The target is a Trp repressor family protein from Bacillota.

Target sequence: MQIDKIEAKMIDEFFDGILALESKEECFAFFDDLLTLNENKTIIQRYQVAKMLYEKKTYQTIEKETHASTATIARVKRSLFDGNNSYDMLFKRIEQANKLTENEEE

Starting nanobody, numbered sequentially along the chain: QVQLVESGGGLVQAGGSLRLSCAASGSTSSIAKMGWYRQAPGKERELVAAIRFELDDTYYADSVKGRFTISRDNAKNTVYLQMNSLKPEDTAVYYCAAVDGKTLKRYWGQGTQVTVSS

The two are predicted to dock like this:
Amino acid sequence: MQIDKIEAKMIDEFFDGILALESKEECFAFFDDLLTLNENKTIIQRYQVAKMLYEKKTYQTIEKETHASTATIARVKRSLFDGNNSYDMLFKRIEQANKLTENEEE
Amino acid sequence: QVQLVESGGGLVQAGGSLRLSCAASGSTSSIAKMGWYRQAPGKERELVAAIRFELDDTYYADSVKGRFTISRDNAKNTVYLQMNSLKPEDTAVYYCAAVDGKTLKRYWGQGTQVTVSS
Repeated sequence: MQIDKIEAKMIDEFFDGILALESKEECFAFFDDLLTLNENKTIIQRYQVAKMLYEKKTYQTIEKETHASTATIARVKRSLFDGNNSYDMLFKRIEQANKLTENEEE
Repeated sequence: QVQLVESGGGLVQAGGSLRLSCAASGSTSSIAKMGWYRQAPGKERELVAAIRFELDDTYYADSVKGRFTISRDNAKNTVYLQMNSLKPEDTAVYYCAAVDGKTLKRYWGQGTQVTVSS
């Protein structure tokens, strides 16, 4: 994994910070302070591409909605199969949380 | 712990076929995906084919599309790689890999040699 190439102590401290965030407002403020506009756009685009691939959308639909290139979409698709399965795990958790919220509102 | 056992490698003439098998044992209930990687001498290990269990979808490297097929036997946590129309450039050690969907740990088999003679 590429992240393993960074000093383990710094990695732990960073993710302790991430896990300390408690709201979308805190996440927005933190990532706005941490990253440039272009960096934020890039990570959000990659995340949206991964989500749409998980939902089995077509490359044409993904290109239209995210403005990602075909090469970017292919690289993200490869990471869904070659990677650590973190996207699938995360999207499943979000789906389950949404179903619980829907049941409570009914 | 997950243990992966590969079988089915060997020597085959170009144009021929082989079927690789990978059986997963141990704590396999949360395995989310399995796949096949290959490594030729002097090259980096590359993903050849993979299957995600819950979504039941597959991925193939461009170099093997239309020739290789990955499939699974749900009852035994076994995946297969059917390798048709083999070429000398398919010669490599083929590794099975599995990823646990809860822990995100990746497990590797010991590898099986595939040699395609011209």

Every structure and binding outcome here comes from computation, and nothing has been measured.

L55→M + Y59→W is expected to improve binding over the starting design. Both positions are in CDR2. M55 keeps the leucine's contact with target Y54 and its backbone hydrogen bond to target K56, and now packs against K56 too. W59 covers target R78 and F81 as the tyrosine does, while its larger ring also reaches K77. The extra buried surface probably outweighs the packing lost between framework Y37 and target D82. This variant becomes the reference.

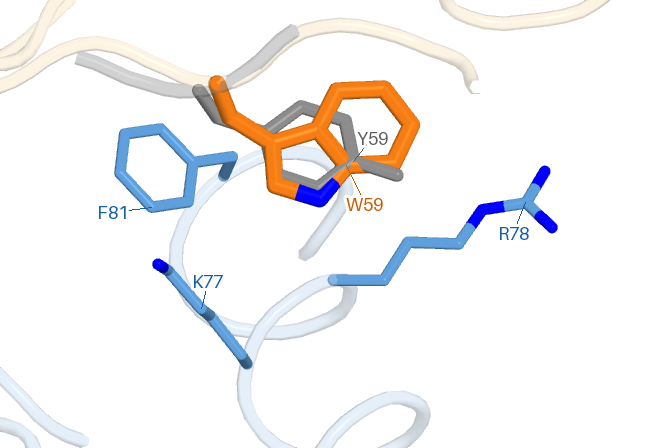
Y59→W beside target K77, R78 and F81, with the old side chain in gray, the new one in orange and the target in blue. In every panel, a dashed line is a polar contact in that particular model; the text follows the consensus of the predictions, so the two can differ.

Taken together, E54→T + V99→K + L104→H appear to strongly disfavor predicted binding. The variant has no reliable pose, so only the old contacts offer clues. Binder E54 forms a salt bridge with target K92, which threonine cannot replace. In CDR3, a polar histidine replaces the leucine lying against target N85 and M89, and a charge arrives at 99, which only grazes the target. Any of these could be responsible.

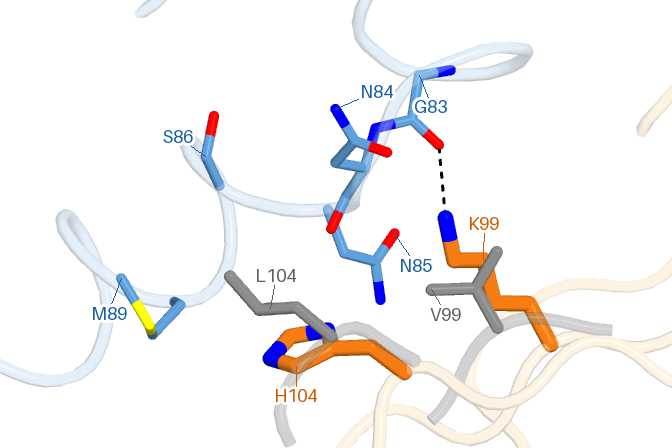
L104→H and V99→K near target G83, N84, N85, S86 and M89.

L104→A + R106→F appears to badly impair binding in the model, again with no dependable pose. Alanine is probably too short to cover target M89, and phenylalanine cannot make the hydrogen bonds that binder R106 donates to the backbone of target D82 and G83.

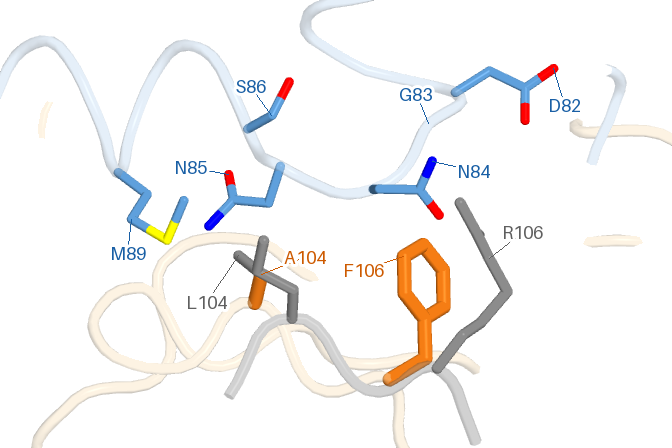
R106→F and L104→A near target D82, G83, N85 and M89.

The predicted grip of the W59→Y + R106→F variant loosens, and its placement is uncertain. Restoring tyrosine presumably gives up the contact with target K77, while F106 again puts a nonpolar ring by a polar stretch of target backbone. Their effects cannot be separated.

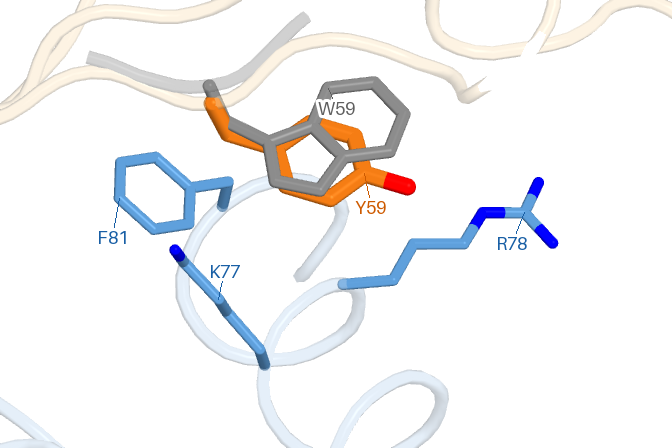
W59→Y beside target K77, R78 and F81.

A50→L + R52→Q is expected to weaken binding sharply, and the model cannot place it with confidence. Binder A50 sits against target F81, where leucine may not fit. Binder R52 packs on target L80 and F81 and pairs with D88, a salt bridge that neutral glutamine cannot make.

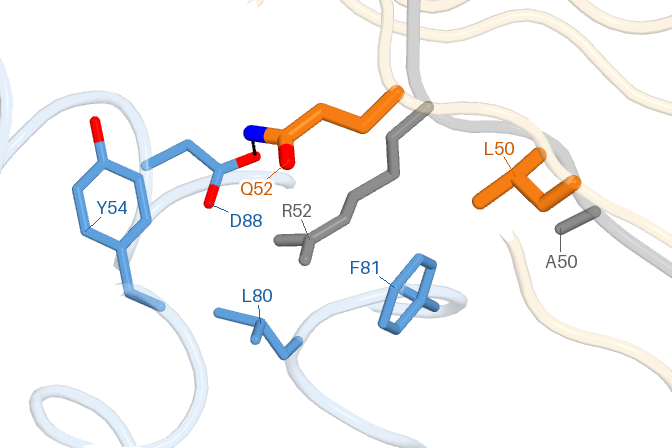
R52→Q and A50→L around target Y54, L80, F81 and D88.

As a pair, T58→R + R106→G appear roughly neutral for predicted binding, so the reference stays. Position 58 only brushes target F81 with either residue. G106 loses the hydrogen bonds to target D82 and G83, and binder K33 and W59 lose packing on target N85 and K77, respectively. Unless R58 compensates in some unseen way, the R106 bonds are dispensable here. Any harm from F106 may therefore come from the ring itself.

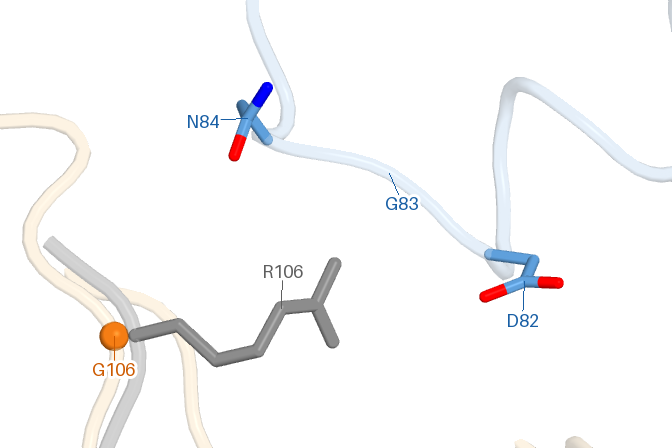
R106→G beside target D82, G83 and N84.

R52→H + L104→Y appears to improve modelled binding. H52 stays on target F81, loses L80, and hydrogen bonds to D88 in place of the salt bridge. Binder K33, in CDR1, takes over that charge pairing and hydrogen bonds to target N85, giving up its packing there and its bonds to the backbone of F81 and G83. Y104 extends the leucine's packing to target D88 and adds a backbone hydrogen bond to N85, while binder E54 gains packing on target Y54. The benefit plausibly comes from this whole rearrangement, and both edits enter the reference.

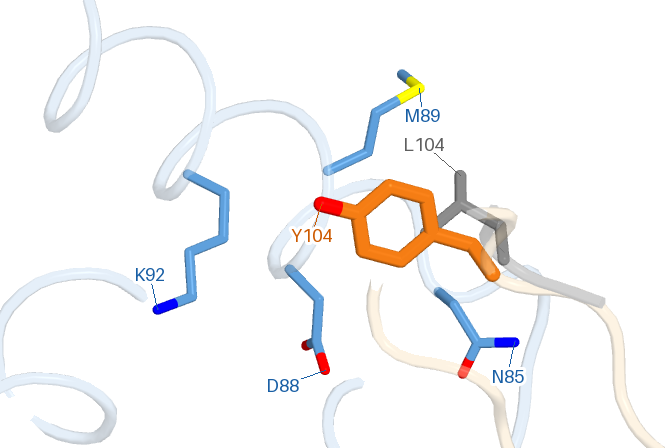
L104→Y near target N85, D88, M89 and K92, with the old binder laid onto the new pose.

The computed grip of the E54→Y + T58→F + Y104→F variant tightens. Binder Y54 gives up the salt bridge to target K92 and the hydrogen bond to target Y54, but still packs on that tyrosine and makes a backbone hydrogen bond to K56. It also removes a negative charge from near target E95. F58 makes the same backbone bond to target K77 that T58 has in the reference. F104 keeps its bond to N85 and packs on target D88, M89 and K92, so the hydroxyl seems unnecessary. Binder G101 gains a backbone bond to K92 as well. No single edit can be credited, and all three carry forward.

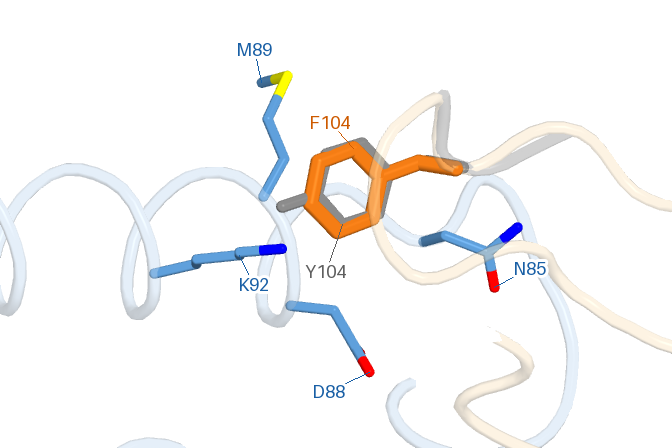
Y104→F against target N85, D88, M89 and K92.

I51→T + F104→K is expected to weaken binding greatly, with no trustworthy pose. Lysine trades a ring on target M89 for a positive charge near target K92, which seems a poor match. Binder I51 hardly meets the target, but making it polar could disturb the nanobody's own packing.

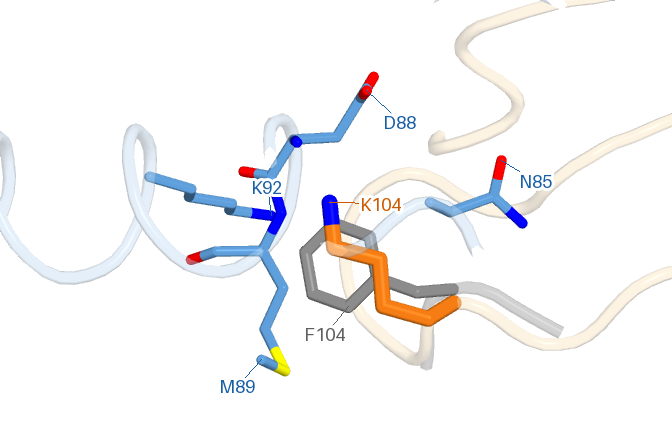
F104→K near target N85, D88, M89 and K92, with the variant laid onto the reference pose.

In combination, K33→W + I51→V + F58→L appear to strongly disfavor computed binding, and no convincing complex emerges. K33→W is the likeliest cause. The lysine's amine serves the backbone of target L80, N85 and the charge of D88 at once, which a bulky neutral ring cannot do. The milder edits at 51 and 58 may still contribute.

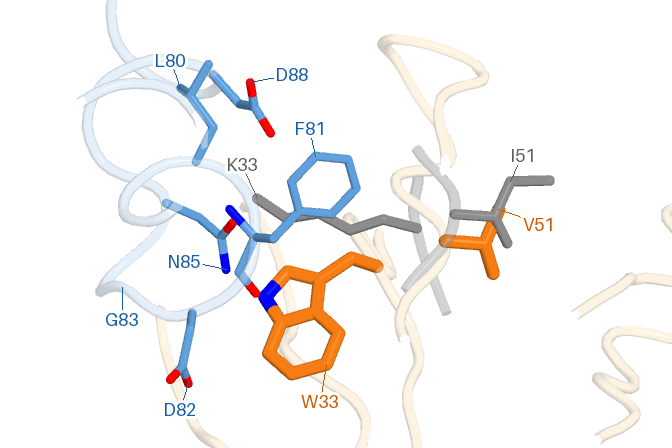
K33→W and I51→V around target L80, F81, N85 and D88.

I51→R + D57→T + F58→R appears to severely impair predicted binding. T57 loses the salt bridge to target K77, R58 loses the backbone bond to it, and all three new residues merely skim the target. Removing an acid and adding two arginines probably suits this basic patch poorly, although R58 is tolerated in the earlier variant with G106.

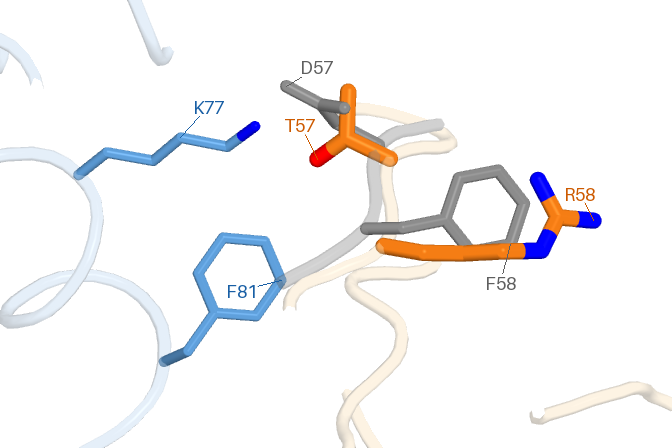
F58→R and D57→T beside target K77 and F81.

The modelled grip of the M55→Y + F58→I variant loosens considerably. In this reference, binder M55 nestles among target L53, Y54, L80 and F81. Tyrosine instead lies against target Y54 and K56, making a backbone bond to K56 while binder Y54 loses its own. I58 also drops the bond to target K77. A rigid ring may be unable to follow the flexible methionine into that hydrophobic pocket.

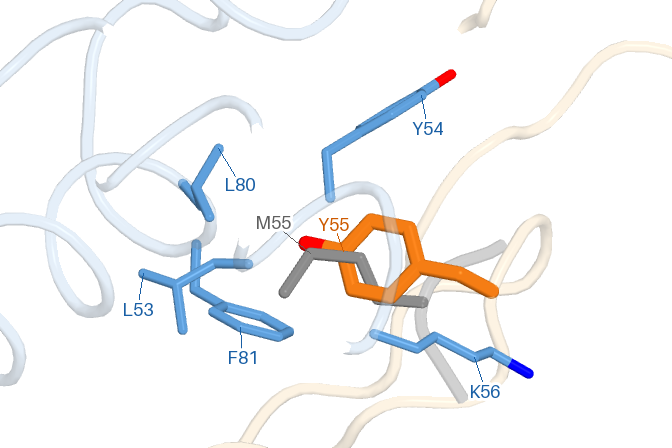
M55→Y among target L53, Y54, K56, L80 and F81.

M55→L + F58→T + W59→Y is expected to weaken binding substantially. Of the pocket residues, L55 reaches only target Y54. Y59 no longer packs on target K77, though T58 keeps the backbone bond to it. Further away, binder F104 shifts from target K92 toward N85, and R106 loses a hydrogen bond to N85. The shrunken CDR2 contact surface is a reasonable explanation.

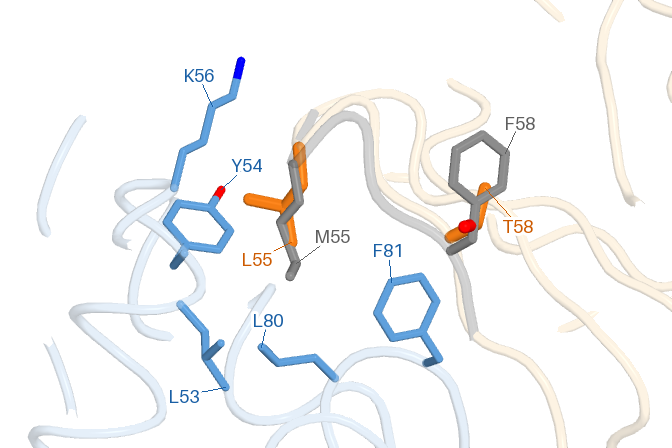
M55→L and F58→T, with target L53, Y54, K56, L80 and F81.

Taken together, Y54→W + F104→V appear to disfavor predicted binding. W54 packs on target Y54, D88 and K92 but lacks the backbone bond to K56. V104 retains only target M89, and binder G101 swaps its bond to K92 for one to the M89 backbone. Valine seems too small to stand in for the ring.

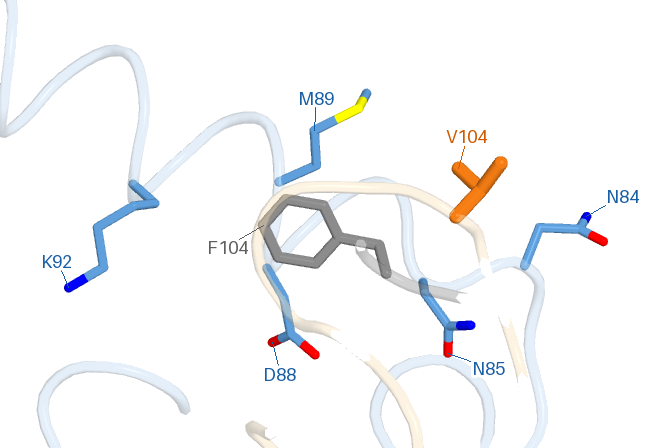
F104→V near target N85, D88, M89 and K92.

D57→E + F104→M appears to impair binding in the model. E57 preserves the salt bridge to target K77 and adds packing on K77 and F81, which points suspicion at 104. M104 keeps the backbone bond to N85 but lies on target N85, S86 and M89, leaving D88 and K92. The bond from binder G101 to K92 disappears too. Hydrophobicity alone does not seem to replace the ring's coverage.

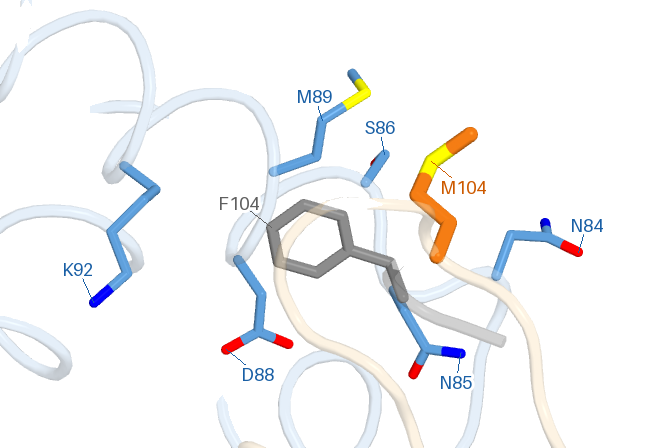
F104→M near target N85, S86, D88, M89 and K92.

The predicted grip of the H52→E + Y54→G variant loosens dramatically. E52 stays on target F81 but loses the bond to D88, a like charge, and pairs with target K56, as does binder D57. G54 makes no lasting contact. Binder M55 slips off target L53 and Y54 toward K56, and K33 loses its bond to N85. The new salt bridges apparently cannot make up for the displaced loop.

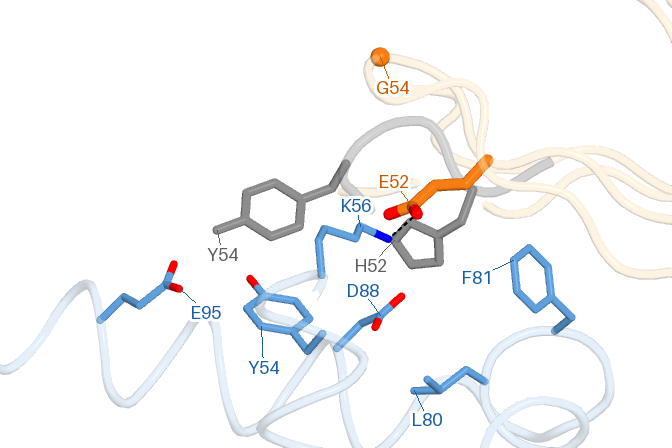
H52→E and Y54→G around target Y54, K56, F81 and D88.

A32→Y + Y54→E is expected to improve binding. Binder A32, in CDR1, has no stable contact, whereas Y32 hydrogen bonds to target D88 and packs on D88 and K92. E54 recovers its salt bridge to K92 and its hydrogen bond to target Y54, in place of the tyrosine's packing and backbone bond to K56. Binder G101 loses its bond to K92. Since an earlier improvement includes the opposite edit at 54, Y32 is a plausible source of the gain, but it is never tested alone. Both edits are kept.

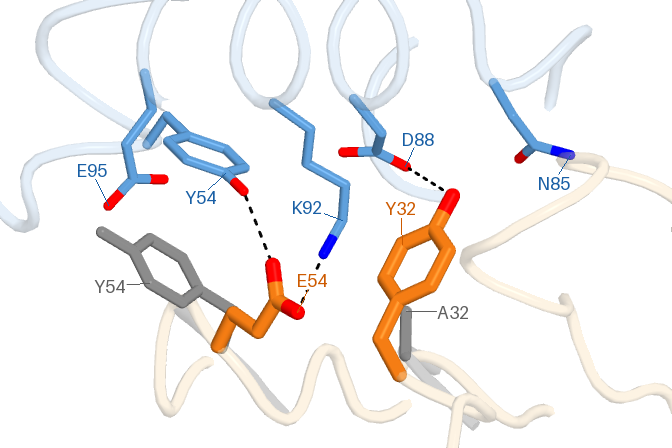
Y54→E and A32→Y around target Y54, N85, D88, K92 and E95.

This last variant is the best overall, with a confidently modelled interface and far better predicted binding than the start. Its net edits are A32→Y + R52→H + L55→M + T58→F + Y59→W + L104→F.

Final sequence: QVQLVESGGGLVQAGGSLRLSCAASGSTSSIYKMGWYRQAPGKERELVAAIHFEMDDFWYADSVKGRFTISRDNAKNTVYLQMNSLKPEDTAVYYCAAVDGKTFKRYWGQGTQVTVSS

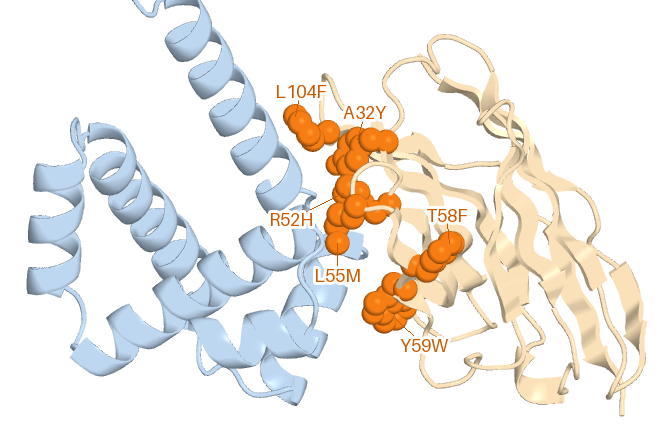
The whole final complex, with the target in pale blue, the binder in pale orange and the side chains that differ from the start as orange spheres.

The predictions favor a binder that surrounds target F81, here with L47, A50, H52, M55 and W59. They prefer a flexible methionine at binder 55 for the pocket of target L53, Y54, L80 and F81, a broad ring at 59 over target K77 and R78, and an aromatic at 104 across target D88, M89 and K92. Target D88 is best served by binder K33, with hydrogen bonds from H52 and Y32. Acids at binder 56, 57 and 54 complement target K56, K77 and K92, respectively, though tyrosine also works at 54. F58 contributes a backbone bond, so its side-chain requirement is less clear, and R106 makes hydrogen bonds but can be spared in at least one setting.

All the warnings come from combined edits and are tentative. The predictions lean against small, charged or non-aromatic replacements for F104, bulk at 50, a ring at 33, 55 or 106, an acid at 52, polar residues at 51, and added positive charge near target K77.